# A minibinder against a Flavobacterium DUF3892 protein

The starting design is a 64-residue minibinder that lays two helices and a following loop against its target, a DUF3892 domain-containing protein from Flavobacterium. All structures and binding outcomes here are computed rather than measured.

Target sequence, possibly a single domain of the protein: MRTTHQIRFVKKTNQTKCNEKISHIGGINPDGSTWEISQQEAIKGMESGKWMFYLNCNEEFSRVLVAVSPDAEKYLKTELDYLDLSLLLLLPDYPYEVKLG

Starting design: MEEALRKLLAKARRAKAEGMDLRPYRRRLSLSIAIVRNNPFFTPEQRRRGLEILEETRRVLYGN

Folding the sequences together gives this model.
Amino acid sequence: MRTTHQIRFVKKTNQTKCNEKISHIGGINPDGSTWEISQQEAIKGMESGKWMFYLNCNEEFSRVLVAVSPDAEKYLKTELDYLDLSLLLLLPDYPYEVKLG
Amino acid sequence: MEEALRKLLAKARRAKAEGMDLRPYRRRLSLSIAIVRNNPFFTPEQRRRGLEILEETRRVLYGN
Repeated sequence: MRTTHQIRFVKKTNQTKCNEKISHIGGINPDGSTWEISQQEAIKGMESGKWMFYLNCNEEFSRVLVAVSPDAEKYLKTELDYLDLSLLLLLPDYPYEVKLG
Repeated sequence: MEEALRKLLAKARRAKAEGMDLRPYRRRLSLSIAIVRNNPFFTPEQRRRGLEILEETRRVLYGN
């Protein structure tokens, strides 16, 4: 059965190719804990029918899709990436601080 | 996030100077504002800086 997850943050790289700009995606489970997986693991889960991902932009949801770069490499984008501007790259980097303890 | 927002601002300025259709830019602005305002993982400083860029972008896209 496919599960559906909201992406809340991404881990970014300094790479210039579109398929290399994001290393990991992450979010919050219903119990409040965080999850994080690599972009490649996310793509594999989506293609196997295991996962679907989305962004919530207030009143609009944007489904995350698997796209193919000019170099034939797979990467994640969204349905609402107008002007070829990635919404995923707007999301905060890995946000939590190291906890003392 | 700042880099992505500055790219939008640059594209918006170019589109306005060239007399292009601004409607796709305005839609992207709206989505960007929603993300920056509502995502709980931005720090207050990230949010403040992001909103400053987005306000300038609004002035470009809706001003003269």

The binder's first helix rests against target Leu85 and Leu90. On the second, Arg28 hydrogen-bonds to the target backbone at Leu85 and Ser86, while Leu31 and Ile35 cover a largely nonpolar patch formed by target Cys57, Leu80, Tyr82, Leu87 and Leu90. Binder Asn39, Phe41 and Phe42 then gather around target Pro92, with Phe41 reaching across to Arg8, Phe9 and Ile28.

## 1. Position 41

With glutamine in place of Phe41, predicted binding is reduced. Glutamine keeps target Pro92 and hydrogen-bonds to the Asp93 backbone, but leaves Arg8, Phe9, Ile28 and Pro95, and the pose shifts. The polar contact apparently cannot repay the lost nonpolar surface.

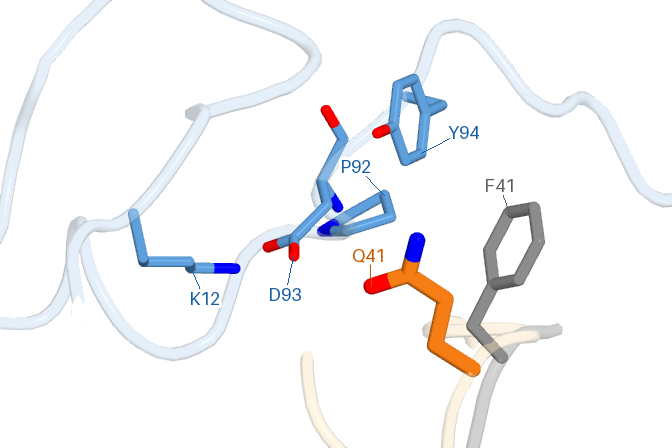
Glutamine in place of Phe41 near target Pro92 and Asp93, with the old binder laid onto the new pose (old side chain gray, new orange, target residues blue). The close-ups each come from a single predicted structure, whose polar contacts are dashed; the text follows the consensus of the predictions, so the two can differ.

## 2. Positions 11, 28 and 42

Serine in place of Lys11, lysine in place of Arg28 and glutamine in place of Phe42 sharply reduce predicted binding. The variant cannot be placed reliably on the target. The original residues touched target Leu85, Ser86, Leu87, Leu91 and Pro92, so widely separated parts of the interface are disturbed, and no single substitution can be blamed.

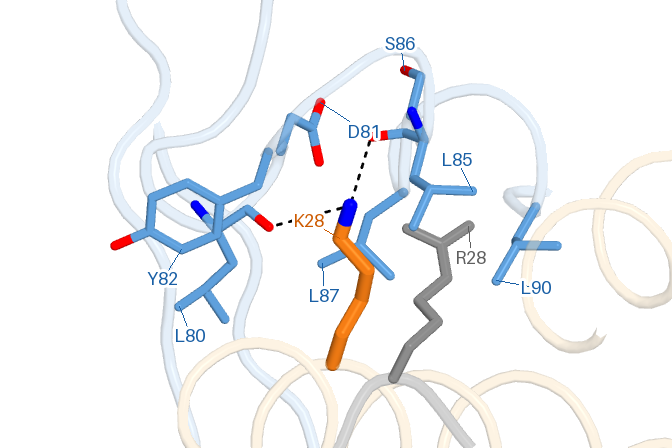
Lysine in place of Arg28, with target Leu85, Ser86 and Leu87.

## 3. Positions 28 and 32

Predicted binding is improved by histidine in place of Arg28 together with alanine in place of Ser32. Histidine gives up the backbone hydrogen bonds but stays against target Leu85 and Leu87; alanine, like serine, only grazes Leu90. Meanwhile, binder Lys7 and Lys11 gain salt bridges to target Asp84. Perhaps the shorter histidine lets the first helix settle there, though the substitutions are not separated. This variant becomes the parent sequence.

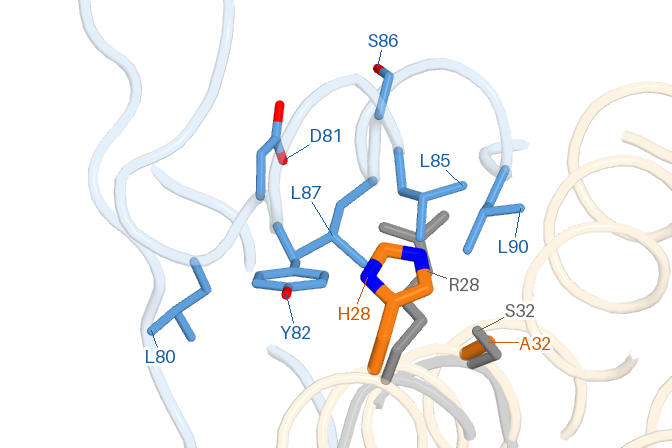
Histidine in place of Arg28 and alanine in place of Ser32, with target Leu85, Leu87 and Leu90.

## 4. Positions 31, 35 and 42

This variant has isoleucine in place of Leu31 and tyrosines in place of Ile35 and Phe42, and predicted binding is greatly reduced. No trustworthy complex emerges. In the parent, these residues cover target Cys57, Leu80, Leu87 and Leu90 through Pro92. Altered branching, extra bulk or buried hydroxyls could each spoil that fit.

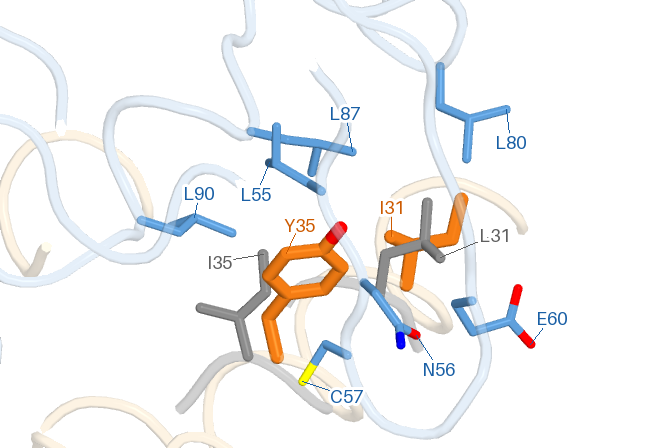
Tyrosine in place of Ile35 and isoleucine in place of Leu31, with target Cys57, Leu80, Leu87 and Leu90.

## 5. Positions 25 and 41

Phenylalanine in place of Tyr25 and valine in place of Phe41 leave predicted binding essentially unchanged. Residue 25 touches target Tyr82 and Leu85 either way, suggesting its hydroxyl matters little. Valine trades target Arg8, Ile28 and Val98 for Pro95 while keeping Pro92, so the large ring may have been contributing less than its reach suggests. The parent sequence stays.

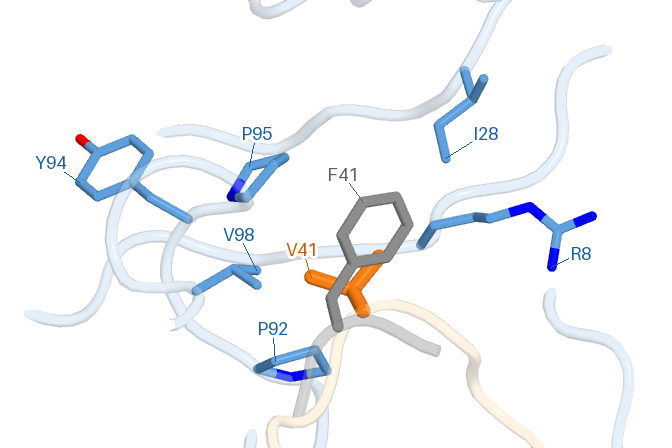
Valine in place of Phe41, with target Arg8, Ile28, Pro92 and Pro95.

## 6. Positions 4 and 31

Histidine in place of Ala4, paired with aspartate in place of Leu31, reduces predicted binding. Histidine exchanges target Leu89 for Leu85, Ser86 and Leu90, adding a hydrogen bond to the Ser86 backbone. Aspartate loses target Leu80 and sets a charge against Cys57 and Leu87. Burying that carboxylate seems the likelier cost.

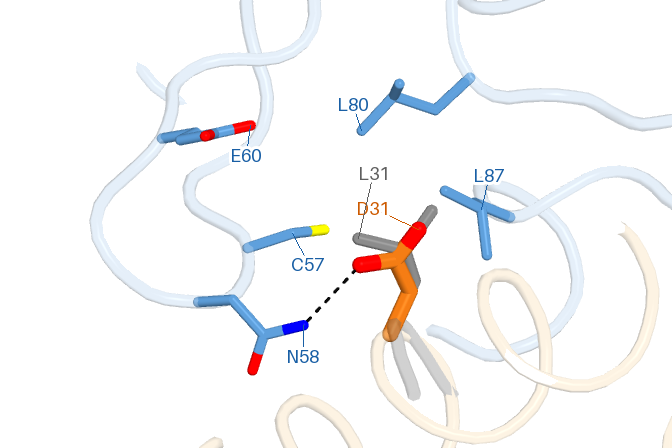
Aspartate in place of Leu31, with target Cys57, Leu80 and Leu87.

## 7. Position 41

Leucine in place of Phe41 greatly improves predicted binding. It keeps target Arg8, Ile28 and Pro92, lets go of Val98, and adds Phe9 and Tyr94. A flexible, branched side chain plausibly fills this recess better than a flat ring, while reaching residues that valine misses. The parent sequence now carries Leu41.

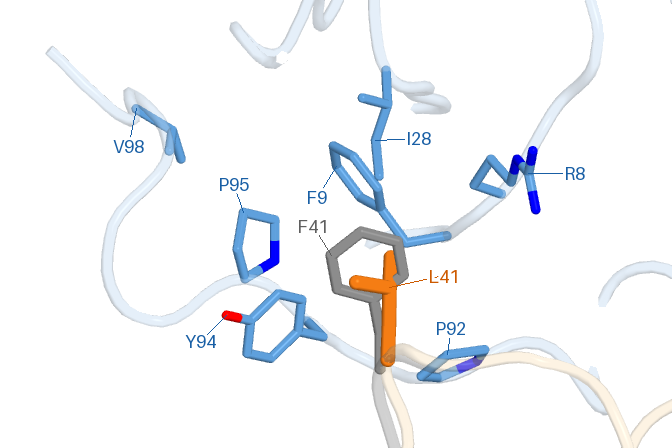
Leucine in place of Phe41, with target Arg8, Phe9, Ile28, Pro92 and Tyr94.

## 8. Position 33

With leucine in place of Ile33, predicted binding is about the same. Neither side chain makes lasting contact with the target, which fits the indifference to this conservative exchange. The parent keeps isoleucine.

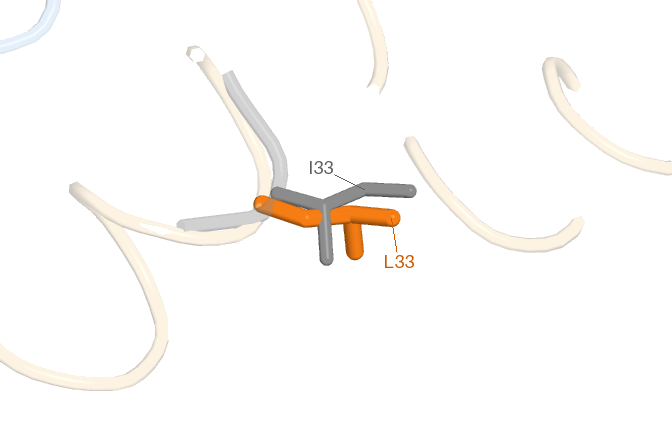
Leucine in place of Ile33, with no target residue near enough to draw.

## 9. Positions 3, 4 and 8

Valines in place of Glu3 and Ala4, plus tyrosine in place of Leu8, reduce predicted binding substantially. Residue 3 loses its faint contact with target Lys21, Val4 adds Leu90 to Leu89, and Tyr8 still meets Leu85. Binder Met1 leaves target Leu90, however, and Lys7 loses both Leu85 and its hydrogen bond to the Asp84 backbone. The added bulk, or valine's poor helix propensity, may unsettle the first helix.

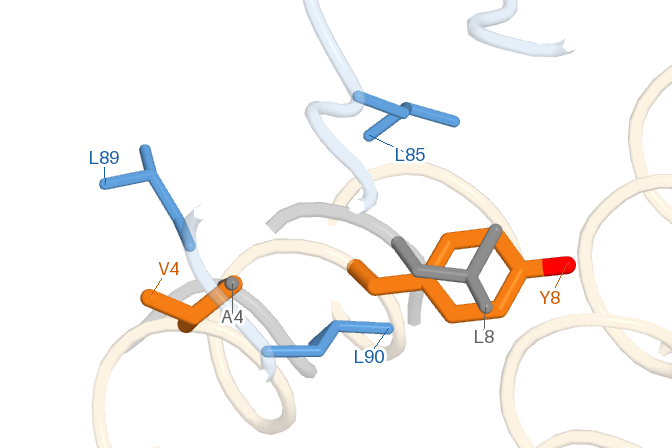
Valine in place of Ala4 and tyrosine in place of Leu8, with target Leu85, Leu89 and Leu90.

## 10. Position 41

Predicted binding is reduced with tyrosine in place of Leu41. The ring touches target Phe9 and Ile28 but loses Arg8, Pro92 and Tyr94. As with phenylalanine, an aromatic shape seems to suit this site less well than leucine.

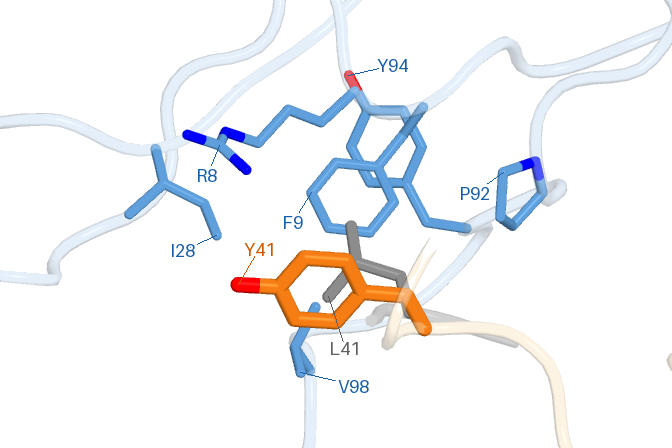
Tyrosine in place of Leu41, with target Phe9, Ile28 and Pro92.

## 11. Positions 8, 32 and 38

Phenylalanine in place of Leu8, serine in place of Ala32 and glycine in place of Asn38 make no appreciable difference to predicted binding. Phe8 keeps target Leu85, Ser32 skims Leu87 and Leu90, and glycine gives up only a marginal contact with Asn58. The tolerance of serine hints that His28 drove the gain in variant 3. None is carried forward.

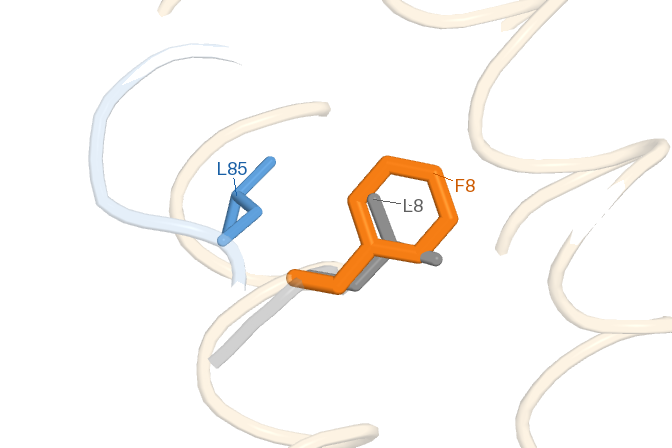
Phenylalanine in place of Leu8, beside target Leu85.

## 12. Position 8

On its own, phenylalanine in place of Leu8 leaves predicted binding much as it was. The ring meets target Leu85 as leucine did, while binder Lys7 and Tyr25 lose touch with that residue. The larger side chain appears to redistribute contact without adding anything, and Leu8 stays.

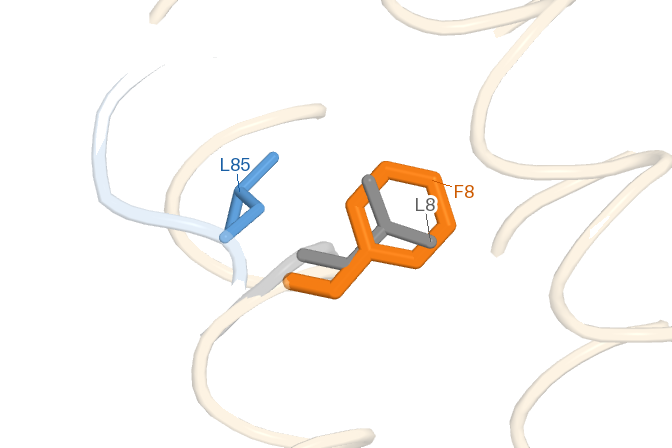
The single substitution of phenylalanine for Leu8, with target Leu85.

## 13. Positions 8, 31 and 32

Combining phenylalanine in place of Leu8, glutamate in place of Leu31 and serine in place of Ala32 markedly reduces predicted binding. Phe8 and Ser32 sit as in variant 11, where they were tolerated, which points to glutamate. It loses target Cys57 and brings a charge against Leu80 and Leu87, near the acidic Glu60. Binder Lys11 also loses its salt bridge to target Asp84.

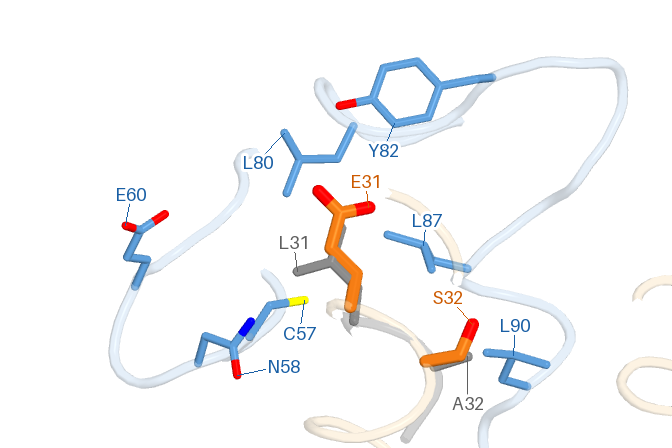
Glutamate in place of Leu31 and serine in place of Ala32, with target Cys57, Glu60, Leu80 and Leu87.

## 14. Position 41

Alanine in place of Leu41 reduces predicted binding by a wide margin. Its methyl group reaches only target Pro92 and Pro95, presumably leaving the recess by Arg8, Phe9, Ile28 and Tyr94 unfilled.

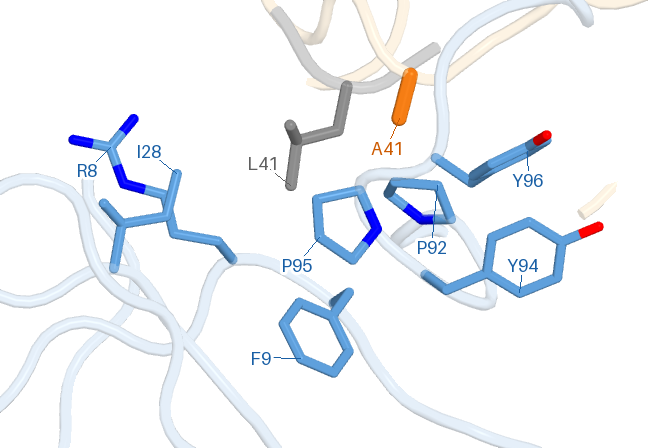
Alanine in place of Leu41, with target Phe9, Ile28, Pro92 and Pro95.

## 15. Positions 25, 28 and 32

With isoleucine in place of Tyr25, phenylalanine in place of His28 and tryptophan in place of Ala32, predicted binding is strongly reduced. Ile25 loses target Leu85, but Phe28 spreads onto Leu80, Asp81 and Tyr82, and Trp32 leans against Leu87 and Leu90. Despite that extra contact, binder Ala4 leaves target Leu89, and Lys7 loses its hydrogen bond and salt bridge to Asp84. The larger rings may wedge the first helix away.

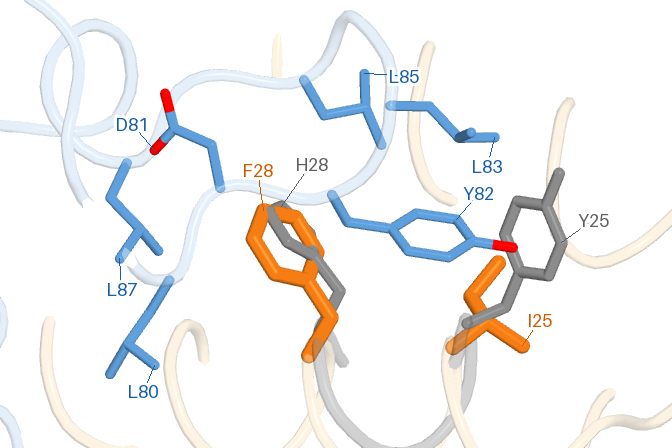
Phenylalanine in place of His28 and isoleucine in place of Tyr25, with target Leu80, Tyr82, Leu85 and Leu87.

## 16. Positions 5, 33 and 39

Proline in place of Leu5, leucine in place of Ile33 and aspartate in place of Asn39 improve predicted binding. Aspartate stays against target Pro92 and exchanges a hydrogen bond to the Arg8 backbone for a salt bridge with its side chain. Pro5 retains target Leu90, and binder Glu3 now pairs with target Lys21, although Met1 loses Leu90 and Leu41 loses Phe9. Leu33, neutral alone, remains outside the interface. The new charge pairs are a plausible explanation, but the contributions of Pro5 and Asp39 cannot be separated. All three substitutions are kept.

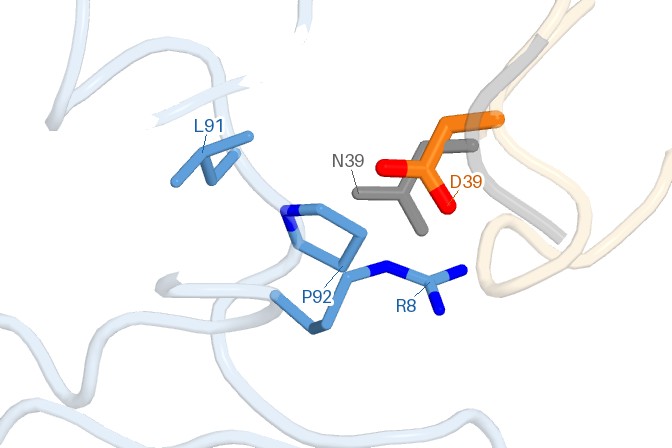
Aspartate in place of Asn39, with target Arg8, Leu91 and Pro92.

## What the target asks of a binder

Variant 16 is the best overall, with a confidently modelled interface and predicted binding far better than at the start. It carries Pro5, His28, Ala32, Leu33, Asp39 and Leu41.

Final design: MEEAPRKLLAKARRAKAEGMDLRPYRRHLSLALAIVRNDPLFTPEQRRRGLEILEETRRVLYGN

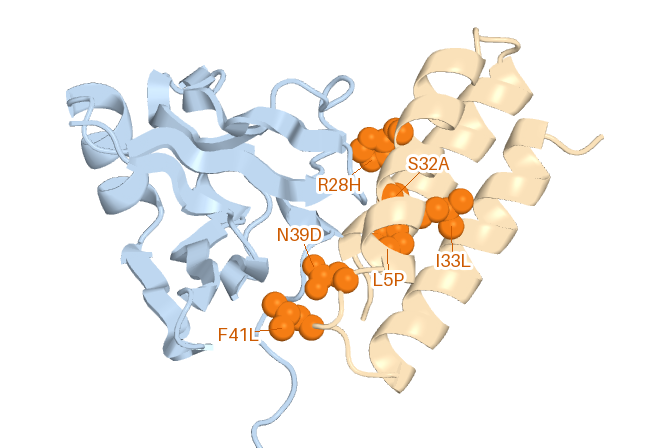
The final complex, with the target pale blue, the binder pale orange and side chains that differ from the start as orange spheres.

The predictions favor a nonpolar center edged with complementary charges. The clearest preference is at binder position 41, where leucine fits among target Arg8, Ile28 and Pro92 better than aromatic, small or polar alternatives. Binder Leu31 and Ile35 cover the patch around target Cys57, Leu87 and Leu90, and Phe42 covers Leu91 and Pro92. These are best kept hydrophobic, though each was changed only alongside other substitutions. Histidine suits position 28 against target Leu85 and Leu87, with a small neighbor at 32.

Around the rim, the favored design pairs binder Lys7 and Lys11 with target Asp84, binder Glu3 with target Lys21, and binder Asp39 with target Arg8. Positions 8 and 33 accept the nonpolar exchanges tested singly. The predictions argue against an acidic residue at 31, combined bulk at 28 and 32, and changes that add local contact while loosening the first helix from target Asp84.